Q: The target is a bacterial MaoC family dehydratase: MAPDLKPGSRLDELTVPPISRHTLALFAGASGDHNPIHVDLDVAKSAGLDDVFAHGMLSMAYLARLLTNNFPPDKLRSYRVRFAAITPVHGRPSCQAVVNGITDVDGERVATLDLTVTLADGTVTLTGEASVALD

The starting antibody Fv is: VH: QVQLVQSGAEVKKPGASVKVSCKAFGYTITDYHTHWVRQAPGQGLEWVGWIYRVNDRTKYAQKFQGRVTMTRDTSISTAYMELSRLRSDDTAVYYCARLIVRRGNLYLDVWGQGTMVTVSS VL: DIQMTQSPSSVSASVGDRVTIACRASQDIDDYLNWYQQRPGKAPQLLIYAADTLQSGVPSRFSGSGSGTDFTLTINSLQPEDFATYYCQQDYTDPWTFGGGTKLEIK

A: All structures and outcomes here are computed predictions, and real binding may differ.

Q: Numbering runs sequentially along each chain, and residues without VH or VL are the target's. Is the variant with VH K59N, V101Q and L106N predicted to lose affinity?

A: Yes, a great deal. In CDR-H3, VH V101 rests against D114, T116 and T127, and VH L106 against T127, while VH K59 has no steady partner. The variant cannot be placed reliably on the target. Making two hydrophobic contacts polar may be the cause, though the edits cannot be separated.

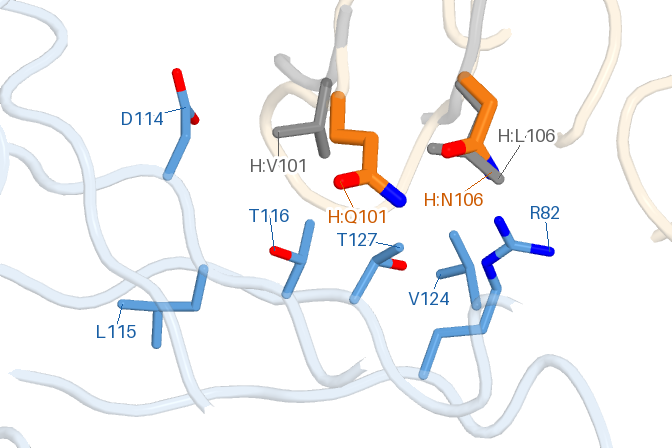
VH V101Q and L106N are overlaid on the earlier pose near D114, T116 and T127, with old side chains gray, new ones orange and target residues blue. Each close-up shows one of several predicted models, with close polar atoms joined by dashes; the text goes by what most predictions agree on, which may be fewer bonds.

Q: Does pairing VH L106T with VL Y92L retain, exceed or fall short of the predicted binding of the incumbent, the best design so far?

A: It falls far short, with no dependable pose. VL Y92 only grazes R82 and A84, whereas VH L106 lies against T127. A shorter, more polar threonine may cover that spot poorly, but either edit could be responsible.

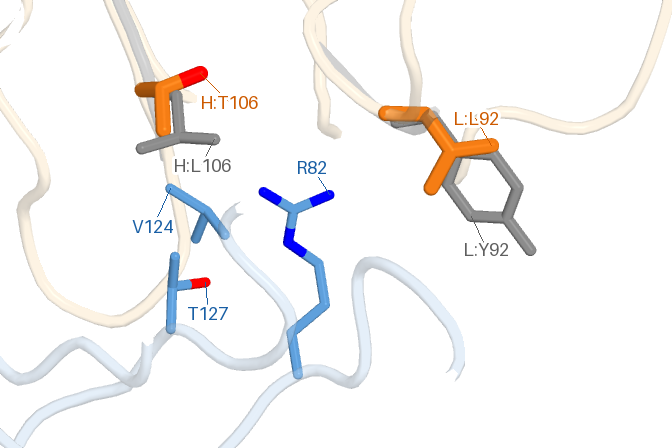
VH L106T and VL Y92L are overlaid on the earlier pose beside R82, V124 and T127.

Q: How does predicted affinity change with VH R103F?

A: It falls sharply. VH R103 hydrogen-bonds to D114 through its backbone and leans on E129. With phenylalanine the binding mode becomes uncertain, which suggests that this acidic patch suits a flexible, positive side chain better than a nonpolar ring.

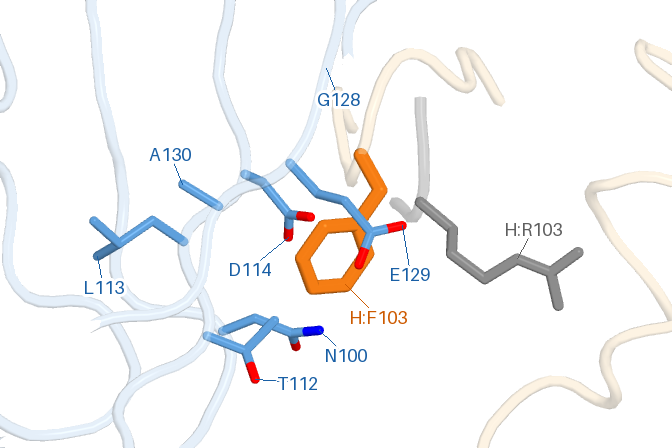
VH R103F is overlaid on the earlier pose near D114 and E129.

Q: Do VH W50Y and R102Q together cost predicted affinity?

A: Yes, heavily. VH W50 covers the target loop at D121, G122 and T123, and VH R102 touches and hydrogen-bonds to N100. No convincing complex emerges for the variant. Both replacements are smaller and may fail to reach those partners.

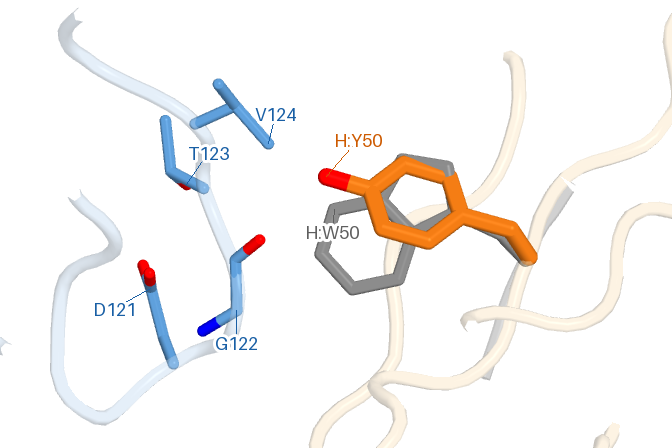
VH W50Y is overlaid on the earlier pose beside D121, G122 and T123.

Q: How does the variant with VH R53K and K59R compare with the incumbent?

A: Its predicted binding falls far short. VH R53 forms a salt bridge with E13 and a hydrogen bond to Q96, despite the like charge of R10 nearby; VH K59 makes no lasting contact. The variant has no reliable placement. Lysine keeps the charge, but may not serve two partners as arginine's branched tip does.

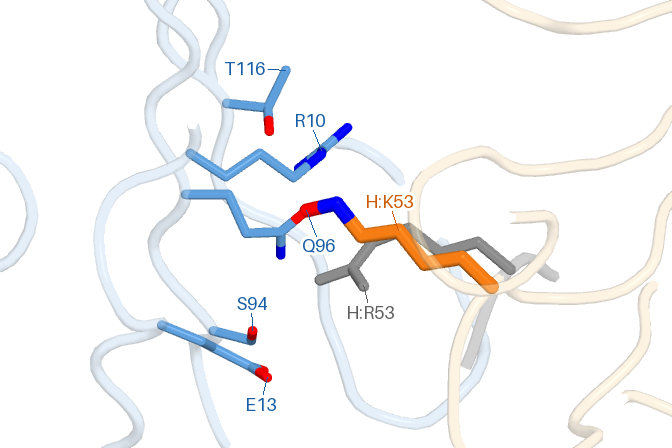
VH R53K is shown with R10, E13 and Q96.

Q: Describe the change in predicted affinity from VH D31K, Y52H and R57N.

A: It drops steeply, so the start remains the incumbent. VH D31 forms a salt bridge with R10, VH Y52 hydrogen-bonds to T118 and the L119 backbone, and VH R57 rests on D121. The new pose is unresolved. Lysine may repel R10, and histidine may lack tyrosine's reach.

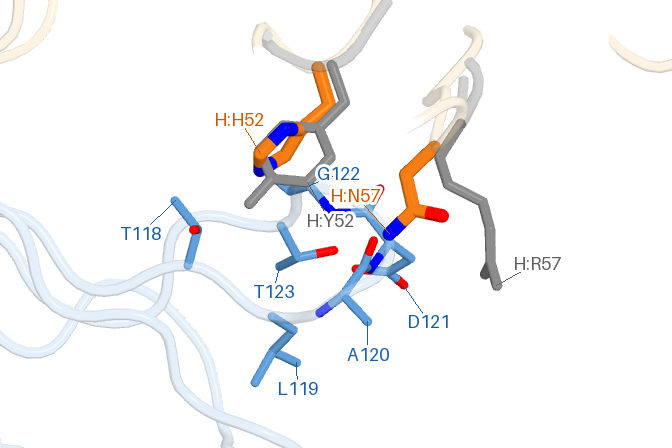
VH Y52H and R57N are overlaid on the earlier pose along T118 to T123.

Q: Does the variant with VH H33Y and R57N lose predicted affinity?

A: No, it gains, and becomes the incumbent. VH Y33 keeps histidine's hydrogen bond to the G122 backbone and adds packing against G122 and V124. VH N57 still meets D121 and adds a hydrogen bond to the A120 backbone. This closer fit to the loop seems to outweigh VH W50 leaving T123 and VH R103 approaching the positive R80. Neither edit can take sole credit.

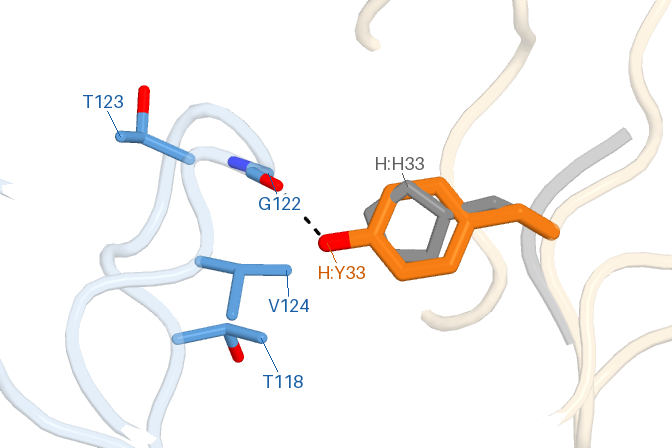
VH H33Y is shown with T118, G122 and V124.

Q: With VH D31N, Y52W and G104A, does predicted binding match, exceed or fall short of the new incumbent's?

A: It falls short. VH N31 stays on R10 but gives up the salt bridge. VH W52 lies on the loop without tyrosine's hydrogen bond to T118. VH A104 gains packing on T127 and G128 but loses a backbone bond to R82, and VH N55 loses its bond to A120. The added bulk apparently does not repay the missing polar contacts.

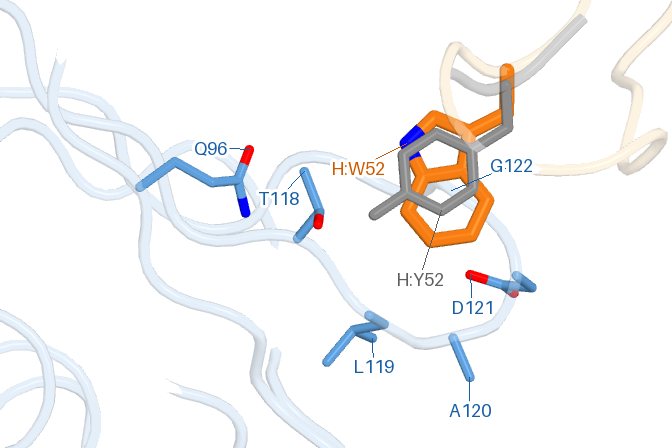
VH Y52W is shown with T118, A120 and G122.

Q: What happens to predicted affinity with VH D31Y, V54K and N105S?

A: It rises, and all three edits carry forward. VH Y31 lies against R10 without aspartate's salt bridge or backbone bond, and VH R53 is no longer close to that like charge. VH position 54 has no steady contact before or after in this round, and VH position 105 still only brushes R82. An aromatic face against arginine and reduced repulsion could both help, but the contacts do not settle it.

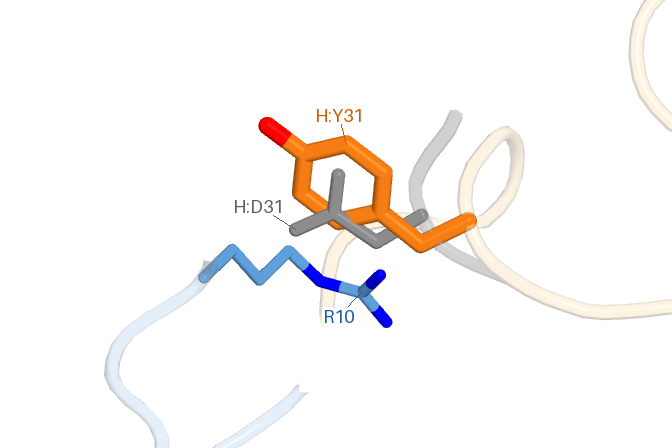
VH D31Y is shown beside R10.

Q: Is the variant with VH R102Y and VL Y92M expected to lose affinity?

A: Yes, by a wide margin. In the incumbent, VH R102 hydrogen-bonds to N100 and forms a salt bridge with D114, while the VL Y92 backbone bonds to R82. The variant yields no trustworthy pose. Tyrosine cannot replace the charge pairing, a plausible cause, although the VL edit may contribute.

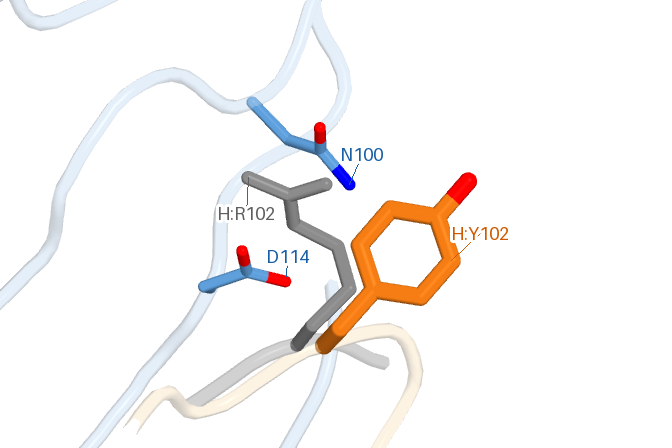
VH R102Y is shown with N100 and D114.

Q: Does VH L108F retain, exceed or fall short of the incumbent's predicted binding?

A: It exceeds it, and the edit is kept. Neither leucine nor phenylalanine makes steady contact with the target, so the contacts do not explain the gain. The larger side chain might support the shape of CDR-H3.

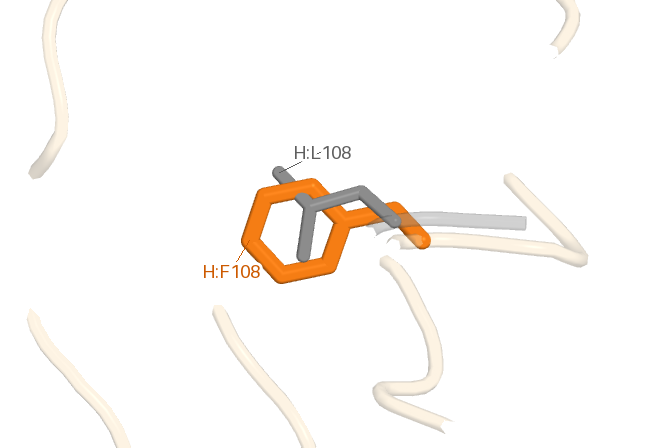
VH L108F is shown, with no target residue near enough to draw.

Q: Describe the effect of VH Y33F and Y52I on predicted affinity.

A: It falls greatly. Both tyrosines press against T118 and G122, with VH Y33 hydrogen-bonding to the G122 backbone and VH Y52 to T118. The edits remove both hydroxyls and one ring, and the docking becomes uncertain. Hydrophobic contact alone seems insufficient here.

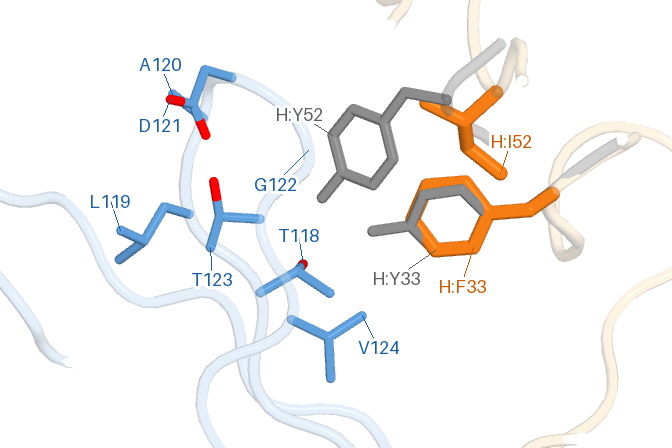
VH Y33F and Y52I are overlaid on the earlier pose near T118, G122 and V124.

Q: Does the VL Y32F variant lose predicted affinity?

A: No, it is about preserved, and the incumbent stays. Either ring sits against R82, suggesting that this CDR-L1 hydroxyl is dispensable. The backbone bond from VL Y92 to R82 disappears without evident cost.

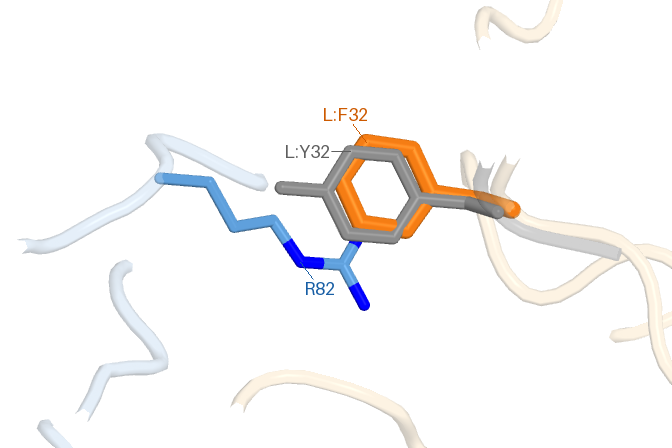
VL Y32F is shown beside R82.

Q: Where does the variant with VH R53S and V101N stand against the incumbent?

A: Its predicted binding falls far short. VH S53 loses arginine's links to E13 and Q96. VH N101 stays on T127 and adds hydrogen bonds to T116 and the L115 backbone. VH Y52 picks up a bond to Q96, but both it and VH Y33 lose contact with T118. The new bonds apparently cannot offset the missing salt bridge and tyrosine contacts.

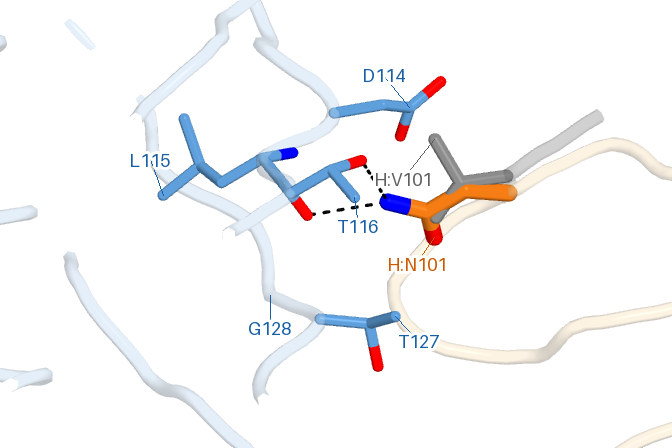
VH V101N is shown with L115, T116 and T127.

Q: How does predicted affinity respond to VH Y31W?

A: It holds roughly steady, and the incumbent keeps its tyrosine. Tryptophan also rests on R10, and VH R53 gains a hydrogen bond to T118 with no clear benefit. Either aromatic face seems adequate.

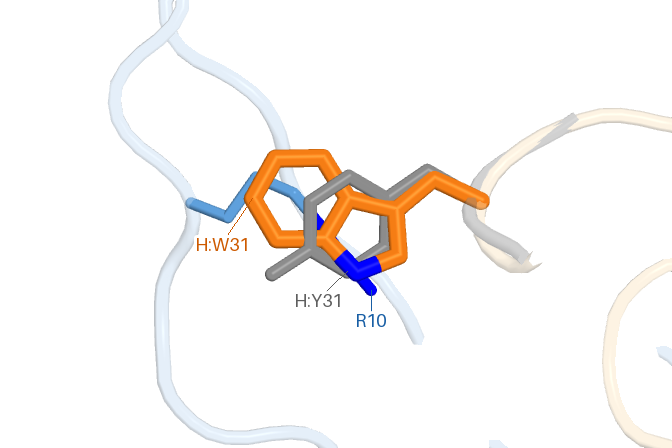
VH Y31W is shown beside R10.

Q: Do VH K54L and G104E lower predicted affinity?

A: Yes, severely. In the current incumbent, VH K54 does reach the target, forming a salt bridge with E13 and hydrogen bonds to T15 and S94. The VH G104 backbone bonds to R82 and T127. The variant has no dependable placement. Leucine cannot make lysine's polar contacts, and glutamate may crowd the target strand or repel E129.

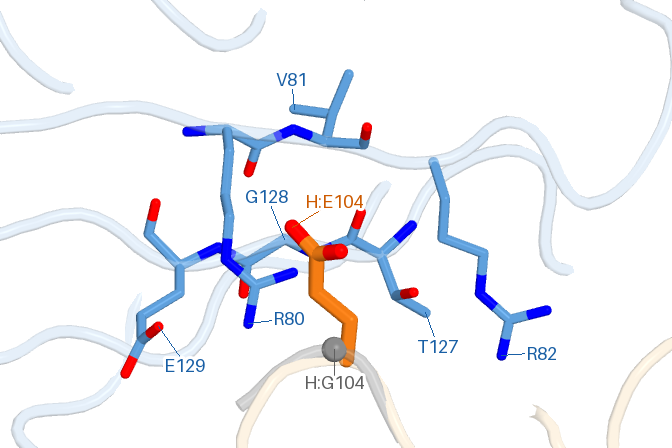
VH G104E is overlaid on the earlier pose near R82, T127 and E129.

Q: Which design is best overall?

A: The one carrying VH D31Y, H33Y, V54K, R57N, N105S and L108F, with VL unchanged. It has a confidently modelled interface and is predicted to bind far better than the start.

Its sequence is: VH: QVQLVQSGAEVKKPGASVKVSCKAFGYTITYYYTHWVRQAPGQGLEWVGWIYRKNDNTKYAQKFQGRVTMTRDTSISTAYMELSRLRSDDTAVYYCARLIVRRGSLYFDVWGQGTMVTVSS VL: DIQMTQSPSSVSASVGDRVTIACRASQDIDDYLNWYQQRPGKAPQLLIYAADTLQSGVPSRFSGSGSGTDFTLTINSLQPEDFATYYCQQDYTDPWTFGGGTKLEIK

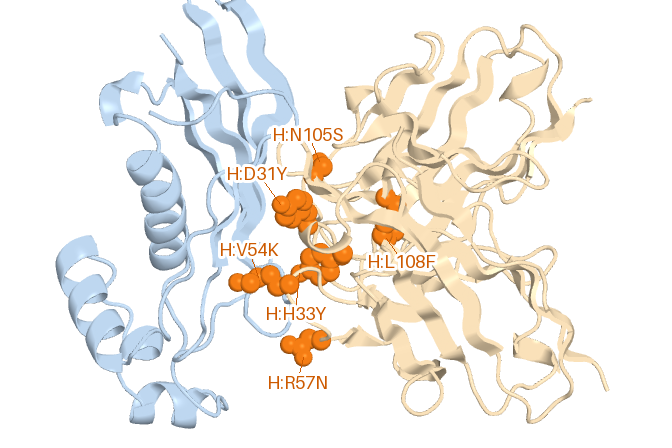
The whole final complex is shown with the target pale blue, the binder pale orange and side chains that differ from the start as orange spheres.

Q: What does this target want from a binder?

A: Along T118 to V124, the predictions favor side chains that both pack and hydrogen-bond: tyrosines at VH 33 and 52, supported by VH W50 and by asparagines at VH 55 and 57 that reach the A120 backbone. They favor positive charges facing the acidic residues, with VH R53 and K54 at E13, VH R102 at D114 and VH R103 at E129.

Aromatic rings suit the target's arginines: tyrosine or tryptophan at VH 31 for R10, and tyrosine or phenylalanine at VL 32 for R82, which also pairs with VL D91. Around T127, the favored arrangement is hydrophobic VH V101 and L106, with glycine at VH 104 bonding through its backbone.

The predictions disfavor replacing the arginines at VH 53, 102 and 103, stripping the hydroxyls from VH 33 and 52, making VH 101 or 106 polar, and enlarging VH 104. Of those warnings, only the one for VH 103 rests on a lone edit; the others are inferred from combinations.